# Swapping side chains on a minibinder for a tail assembly chaperone

The target is a tail assembly chaperone.

Target sequence: MSTEVVTEFADGTYRFWLPMPQVTAFERDHGSIFDFWGKLTDAIGIDKEGAFHYIGPSGPPVTALRDFIRLALIGGDHGMVDGEEDDVGPTKAKHLVDDYCYPARPLAEAAALAFQIADAAVRGVDLKAEKKSAAMTTKPNPSDAEPSSQTADS

Starting binder sequence: SVNHLKSEEVKAKLLEMKAEVKAAGPSEDSELLIKAFDYVLKRFDKYTLAQQQLQASFLVLHFERFKAQ

Computed backbone of the complex, before any changes:
């Protein structure tokens, strides 16, 4: 079961993960992570054309959104910029959020990223169904493409 | 979570979920959700992988809410 996300953000590709120290730190300042998830998912809706958009007024506090991403960067502790890997400690995480989240960028961008992180953390991956299919092929995980570093595709 | 899937795998999962929604029969909820799948599928090749995964994550959320009804 994977509870982490590796995706494009800011100037590179970063690992986002909330181990218990980061969950504890988040909940100390912002209350239940499940309440945060509920507010976040309630803020994402489908319009009449079928497009998703962030509704905003019902979403979590802006400070919670920013800190959620910051703490997940710390927990993930890994980034890749221009092919060079580096750790992501508290100082770098703060600078990334300051430079690439609200108010430097639209709030909806942070909400979308927080949703991806929280979705992996709260719901996880249904590995039983995918594993059953993969087991028939007997290929472990080359498609994991962790070369999602292929995120360079974007 | 679809955040680890490659583009082809994301698309396949979207088609599978859409088929399940259609199999549940017509309703106000199923028709809206099918529109959401079609919106993303129509634009799929223009998205980056990260955007494909993000849009698919939104669809998974709503698909699971639909199934839980």
């Amino acid at each position: 079961m994977s509870t982490e996300v590796v995706t494009e953000f800011a100037d590179g590709t970063y690992r986002f993960w909330l181990p218990m120290p980061q969950v504890t730190a988040f909940e100390r300042d912002h209350g239940s992570i499940f309440d945060f998830w509920g507010k976040l998912t309630d803020a994402i809706g489908i319009d009449k054309e079928g497009a998703f958009h962030y509704i905003g007024p019902s979403g979590p506090p802006v400070t919670a959104l920013r800190d959620f991403i910051r703490l997940a960067l710390i927990g993930g502790d890994h980034g890749m910029v221009d092919g060079e890997e580096d750790d992501v400690g508290p100082t770098k995480a703060k600078h990334l959020v300051d430079d690439y989240c609200y108010p430097a960028r639209p709030l909806a961008e942070a909400a979308a990223l927080a949703f991806q992180i929280a979705d992996a953390a709260v719901r996880g991956v249904d590995l039983k169904a995918e594993k059953k299919s993969a087991a028939m092929t007997t290929k472990p995980n080359p498609s994991d493409a962790e070369p999602s570093s292929q995120t360079a595709d974007s | 979570s679809v955040n680890h899937l490659k583009s082809e795998e994301v698309k396949a999962k979207l088609l599978e979920m859409k088929a399940e929604v259609k199999a549940a029969g017509p309703s106000e909820d199923s028709e809206l959700l099918i529109k959401a799948f079609d919106y993303v599928l129509k634009r799929f090749d223009k998205y980056t992988l990260a955007q494909q995964q993000l849009q698919a994550s939104f669809l998974v959320l709503h698909f699971e809410r639909f199934k839980a009804q």

Nothing here is measured in a lab: every structure and outcome is a computer prediction.

## Variant 1: L54F

Problem: Assume L54F is introduced into the starting binder, our first template (the best design so far). Is binding predicted to drop?

Solution: Yes, it is predicted to drop sharply. Binder L54, in helix 3, rests against target A112 and Q116. With phenylalanine there, no reliable bound arrangement emerges. A broad, rigid ring may fit poorly against this target helix.

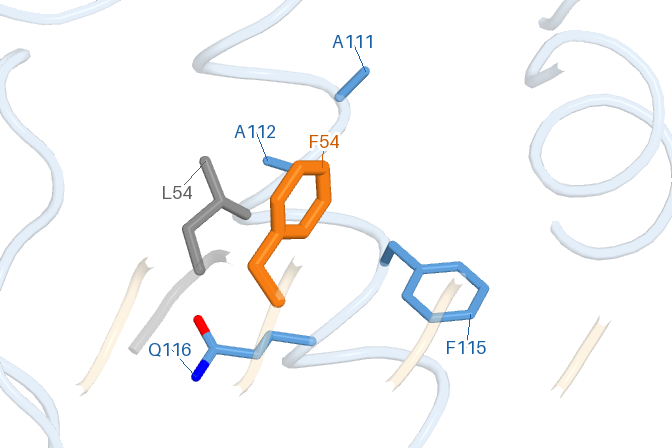
L54F beside target A111, A112, F115 and Q116, with the old side chain gray, the new one orange and the target's residues blue. Throughout, dashed lines are the polar contacts of just the one model drawn; the text follows the consensus of the predictions, so the two can differ.

## Variant 2: K6S and A50N

Problem: Would you keep the K6S, A50N variant or drop it?

Solution: Drop it; predicted binding suffers badly. Binder K6, in a loop, has no stable partner, while A50 in helix 3 touches target E8. The variant finds no convincing placement. Asparagine is larger and less suited to helices than alanine, but neither swap is tested alone.

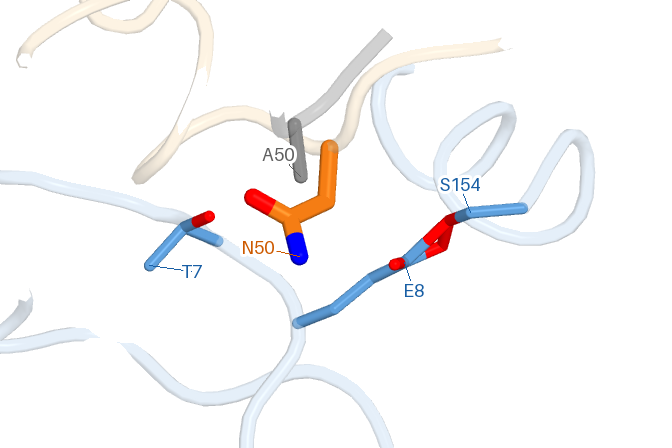
A50N overlaid on the template's pose, near target T7 and E8.

## Variant 3: N3W, E9D and K35E

Problem: What do N3W, E9D and K35E together do to affinity?

Solution: They lower predicted affinity greatly. In the template, binder N3 touches target V5 and hydrogen-bonds to Q116, E9 has no lasting contact, and K35 grazes target K48, E49 and G50. The variant's position is uncertain. Tryptophan may disrupt the hydrogen bond, or the new glutamate may repel target E49.

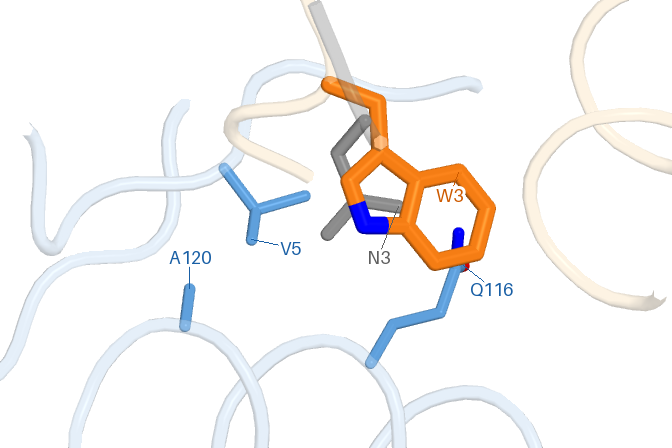
N3W overlaid on the template's pose, near target V5, Q116 and A120.

## Variant 4: F58L

Problem: What is the net effect on binding when the template receives F58L?

Solution: A net gain in predicted binding. Binder F58, in helix 3, sits against target I44, F52 and F115. Leucine keeps these partners and adds target Y54 as the binder shifts. A smaller, branched side chain apparently settles better into this hydrophobic patch. This variant becomes the template.

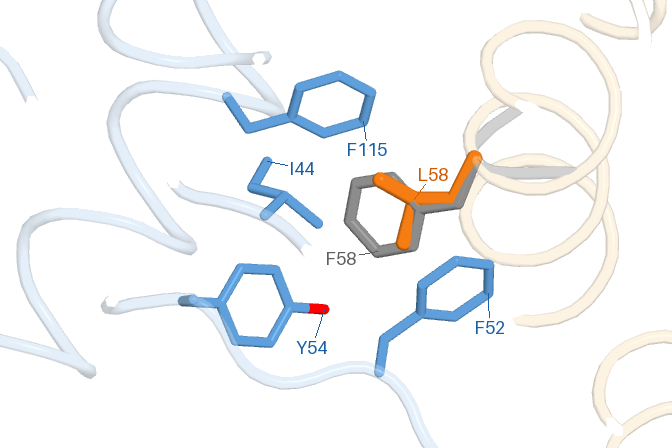
F58L among target I44, F52, Y54 and F115, with the old binder overlaid on the new pose.

## Variant 5: A36I, L59Q and L61F

Problem: Is the A36I, L59Q, L61F variant worse at binding than the template?

Solution: Yes, it is predicted to be far worse. Binder A36, in helix 2, lies against target I46 and G50, while L59 meets target F52 and L61 meets target T41. No dependable complex emerges after the swaps. Added bulk at 36 or 61, or a polar group beside F52, could each be responsible.

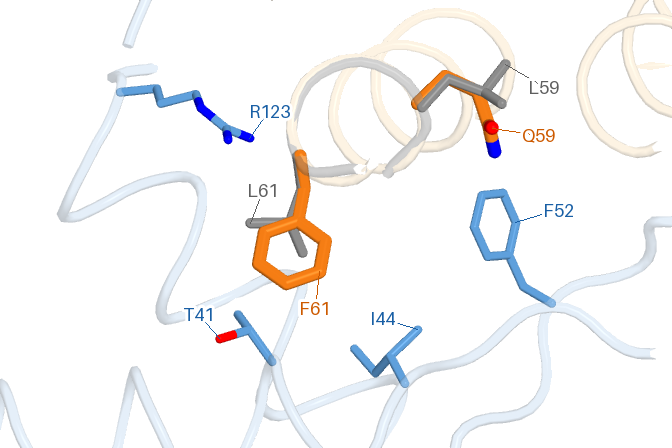
L61F and L59Q overlaid on the template's pose, near target T41, I44, F52 and R123.

## Variant 6: H4N, K42D and L58F

Problem: Suppose H4N, K42D and L58F are introduced. Is binding predicted to drop?

Solution: Yes, predicted binding falls steeply. The binder moves, its residue 4 trades target D126 for V125, and its N3 regains a hydrogen bond to target Q116. Binder position 42 has no steady partner either way. Phenylalanine at 58 loses target Y54, making it a plausible cause given variant 4.

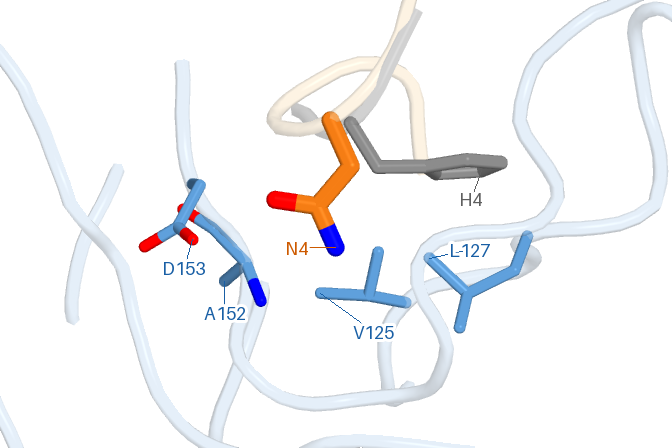
H4N near target V125 and L127, with the old binder overlaid on the new pose.

## Variant 7: K35I, A36M and L49R

Problem: Would you keep or drop the variant with K35I, A36M and L49R?

Solution: Drop it; predicted binding is much weaker. Binder K35 only brushes the target and L49 has no regular contact, but A36 nestles against target I46 and G50. The variant cannot be placed reliably. As in variant 5, position 36 grows, which suggests crowding without proving it.

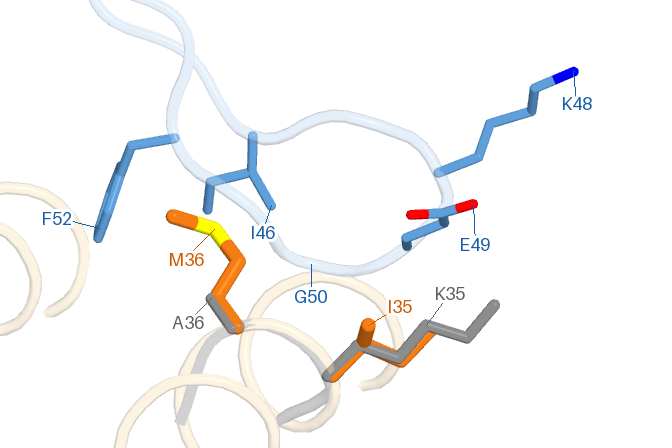
A36M and K35I overlaid on the template's pose, near target I46, K48, E49, G50 and F52.

## Variant 8: N3D and L58W

Problem: What do N3D and L58W do to affinity for the target?

Solution: They lower predicted affinity. Binder residue 3 loses its faint contacts with target D119 and V125. Tryptophan at 58 keeps target I44, F52 and F115 but exchanges Y54 for A112. The binder shifts, its N-terminus reaching target D126 and L127 while its R65 lets go of target T41. The large ring may displace helix 3.

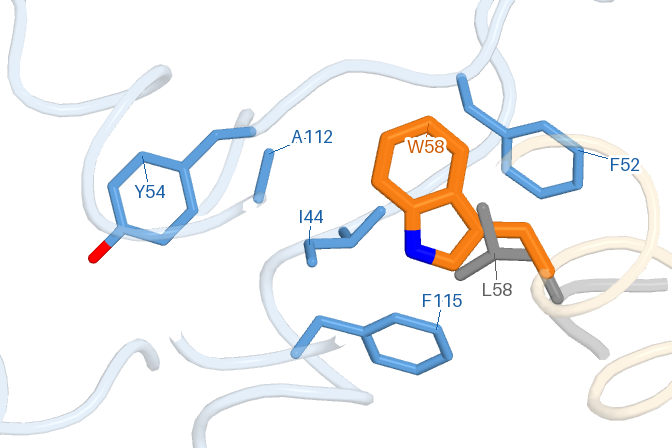
L58W among target I44, F52, Y54, A112 and F115.

## Variant 9: H4R, K35F and R65S

Problem: What is the net effect of altering the template with H4R, K35F and R65S?

Solution: A large net loss in predicted binding. In the template, binder H4 touches target D126, K35 is peripheral, and R65 hydrogen-bonds to target T41 and forms a salt bridge with D42. The variant has no trustworthy pose. Short, uncharged serine cannot replace that salt bridge, a likely though unisolated cause.

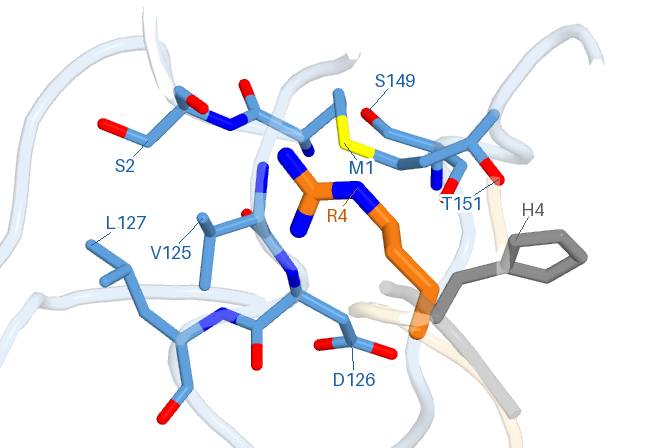
H4R overlaid on the template's pose, near target V125, D126 and L127.

## Variant 10: H4S and L58F

Problem: Is the H4S, L58F variant worse at binding than the template?

Solution: Yes, far worse in the prediction. Binder residue 4 loses target D126, and phenylalanine at 58 touches target A112 instead of Y54 in a shifted pose. This agrees with a preference for leucine at 58, although H4S may contribute.

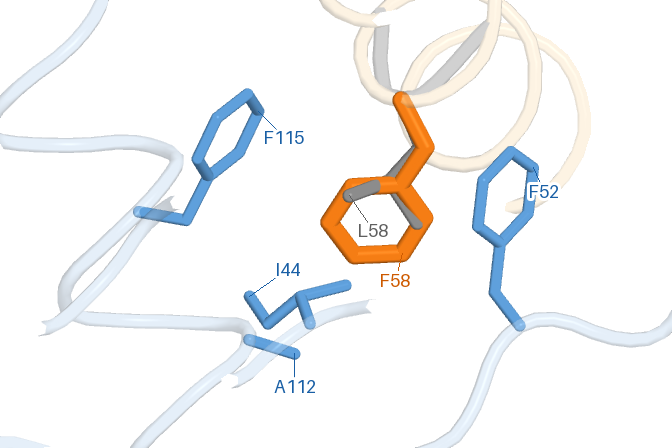
L58F among target I44, F52, A112 and F115, with the old binder overlaid on the new pose.

## Variant 11: L54M and E64Q

Problem: Assume L54M and E64Q are introduced. Is binding predicted to drop?

Solution: Yes, it is predicted to drop. The binder moves, but methionine at 54 meets target F115 and Q116 just as leucine does. Glutamine at 64 loses a light contact with target R123. Removing a negative charge near that arginine may matter, though these small contact changes hardly settle it.

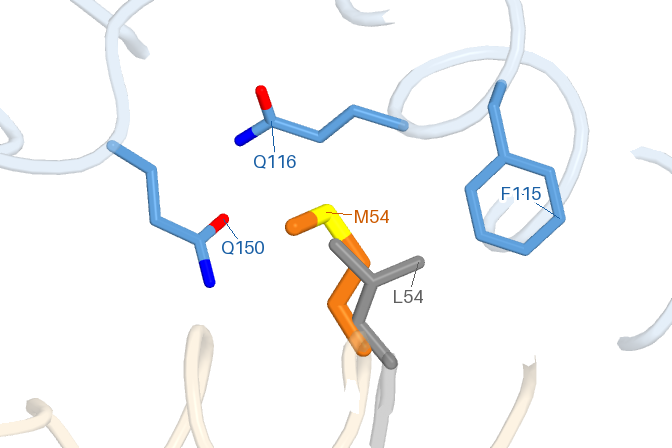
L54M beside target F115, Q116 and Q150.

## Variant 12: Q53R and H62F

Problem: Would you keep the Q53R, H62F variant or drop it?

Solution: Keep it; predicted binding improves. Binder position 53 has no steady partner before or after. Phenylalanine at 62 retains histidine's contacts with target I44, I46 and F52 and adds G45. As the pose adjusts, binder K35 hydrogen-bonds to the backbone of target K48, and R65 stops packing against target T41. A nonpolar ring plausibly suits this greasy surface, though it is not tested alone. Both swaps enter the template.

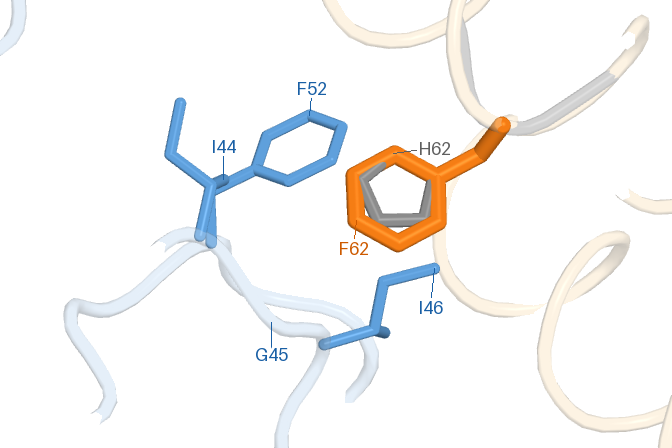
H62F against target I44, G45, I46 and F52, with the old binder overlaid on the new pose.

## Variant 13: K6S, A50D and L58F

Problem: What do K6S, A50D and L58F do to affinity?

Solution: They lower predicted affinity. The binder shifts, and its residue 6 stops grazing target P142. Aspartate at 50 hydrogen-bonds to target T7 and the backbone of E8, but sits near E8's negative charge. Phenylalanine at 58 adds target A112. Repulsion or the returning ring may outweigh the new hydrogen bonds.

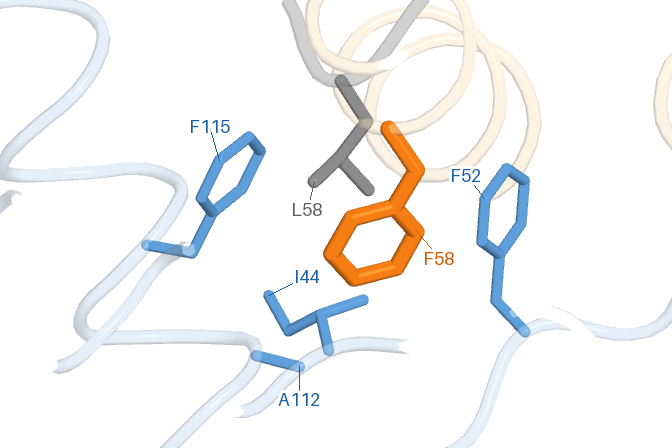
L58F among target I44, F52, A112 and F115.

## Variant 14: S1A, K46P and R53I

Problem: What is the net effect on binding of S1A, K46P and R53I?

Solution: Essentially no net effect is predicted. Binder residue 1 loses a glancing contact with target G124, 46 remains unengaged, and isoleucine at 53 just reaches target Q116. Repositioning brings gains, including a hydrogen bond between binder S57 and target R123, and losses at target G45 and G50. These may cancel, and the template stands.

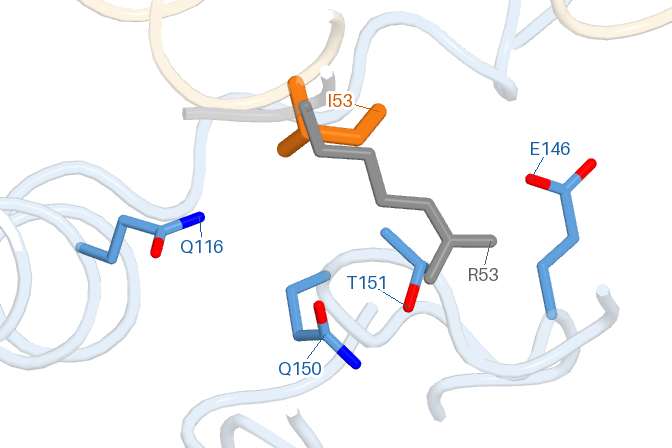
R53I near target Q116, E146, Q150 and T151.

## Variant 15: K6S and Q55N

Problem: Is the K6S, Q55N variant worse at binding than the template?

Solution: No, they are predicted to be comparable. Binder residue 6 leaves target P142, while 55 still skims target F52 and now also P147. The shifted binder gains a backbone hydrogen bond from N3 to target D126. Both swapped positions seem marginal, which hints that A50N is the trouble in variant 2. The template is unchanged.

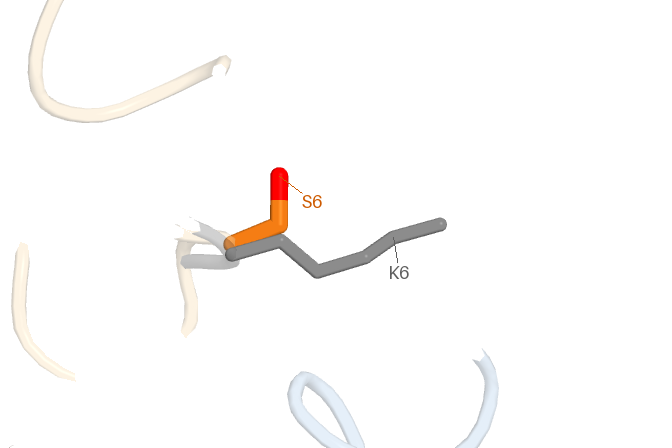
K6S, with the old binder overlaid on the new pose and no target residue close enough to draw.

## Variant 16: A36H

Problem: Suppose A36H is introduced. Is binding predicted to drop?

Solution: Yes, it is predicted to drop heavily. Binder A36 fits against target I46 and G50, and histidine leaves no credible bound pose. This lone swap supports what the isoleucine and methionine variants suggest: there is probably little room between helix 2 and the target strands.

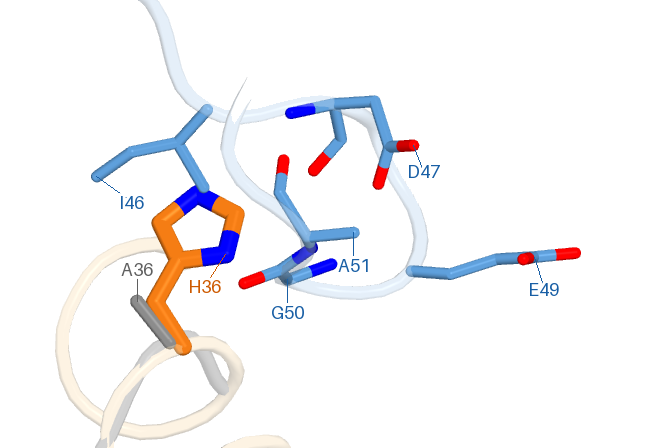
A36H overlaid on the template's pose, near target I46, D47, E49, G50 and A51.

## Variant 17: H4N, L54E and S57A

Problem: Would you keep or drop the H4N, L54E, S57A variant?

Solution: Keep it; predicted binding improves greatly. Binder position 4 has no stable contact either way. Glutamate at binder 54 gives up packing against target F115, keeps Q116 and hydrogen-bonds to target Y54. Alanine at 57 still meets target F115, and binder A36 gains target F52 as the pose shifts. The new hydrogen bond and a helix-favoring methyl beside an aromatic ring may both help, but their shares are unknown. All three swaps join the template.

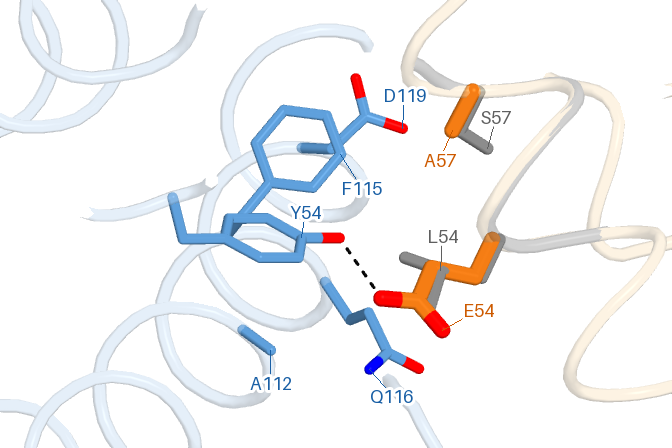
L54E and S57A near target Y54, F115 and Q116, with the old binder overlaid on the new pose.

## Variant 18: L61Y

Problem: What does L61Y do to affinity for the target?

Solution: It lowers predicted affinity sharply. Binder L61 rests on target T41; tyrosine adds a hydrogen bond there and reaches target W37 and F115. However, the binder moves. Its A50 gains target E8, but A36 loses target F52, A57 loses target F115, and E54 loses its hydrogen bond to target Y54. The ring seems to win local contacts at the expense of the wider fit.

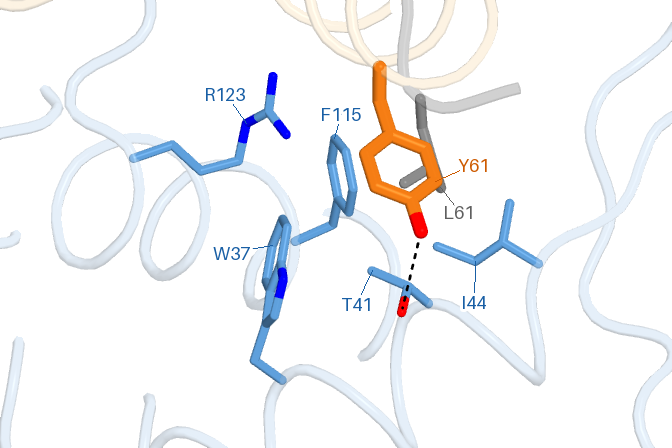
L61Y among target W37, T41, I44, F115 and R123.

## What the target wants

The best design overall is variant 17, carrying H4N, Q53R, L54E, S57A, F58L and H62F. It is predicted to bind far better than the start, with a confidently modelled interface.

Final sequence: SVNNLKSEEVKAKLLEMKAEVKAAGPSEDSELLIKAFDYVLKRFDKYTLAQQREQAALLVLFFERFKAQ

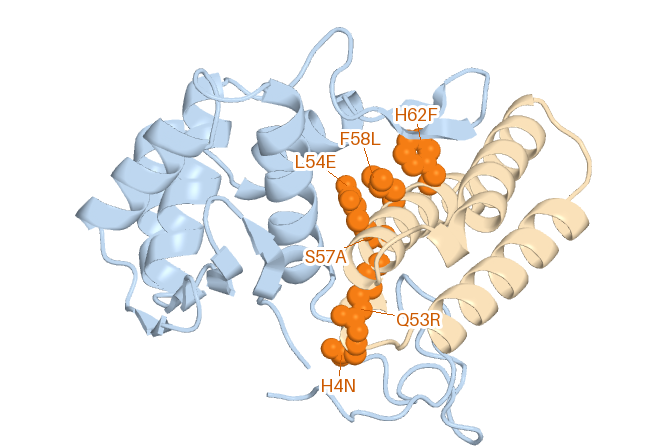
The final complex, with the target pale blue, the binder pale orange and side chains that differ from the start as orange spheres.

The predictions favor a closely fitted hydrophobic center. Helix 3 supplies leucine at 58 against target I44, F52, Y54 and F115, phenylalanine at 62 against I44, G45, I46 and F52, and alanine at 57 against F115. Binder leucines 59 and 61 cover target F52 and T41. From helix 2, L32 and the small A36 meet target I46, while Y39 lies over target G50 and A51.

Around this center, the favored design places polar partners. Binder E54 hydrogen-bonds to target Y54, E64 pairs with target R123, and R65 engages target D42 and the backbone of T41.

The predictions argue against enlarging binder position 36 and against aromatic rings at 54, 58 or 61. Less directly, they discourage removing the charges at 64 and 65 or placing an acid near target E8. Extra contacts at one residue appear useful only when the rest of the binder stays well seated.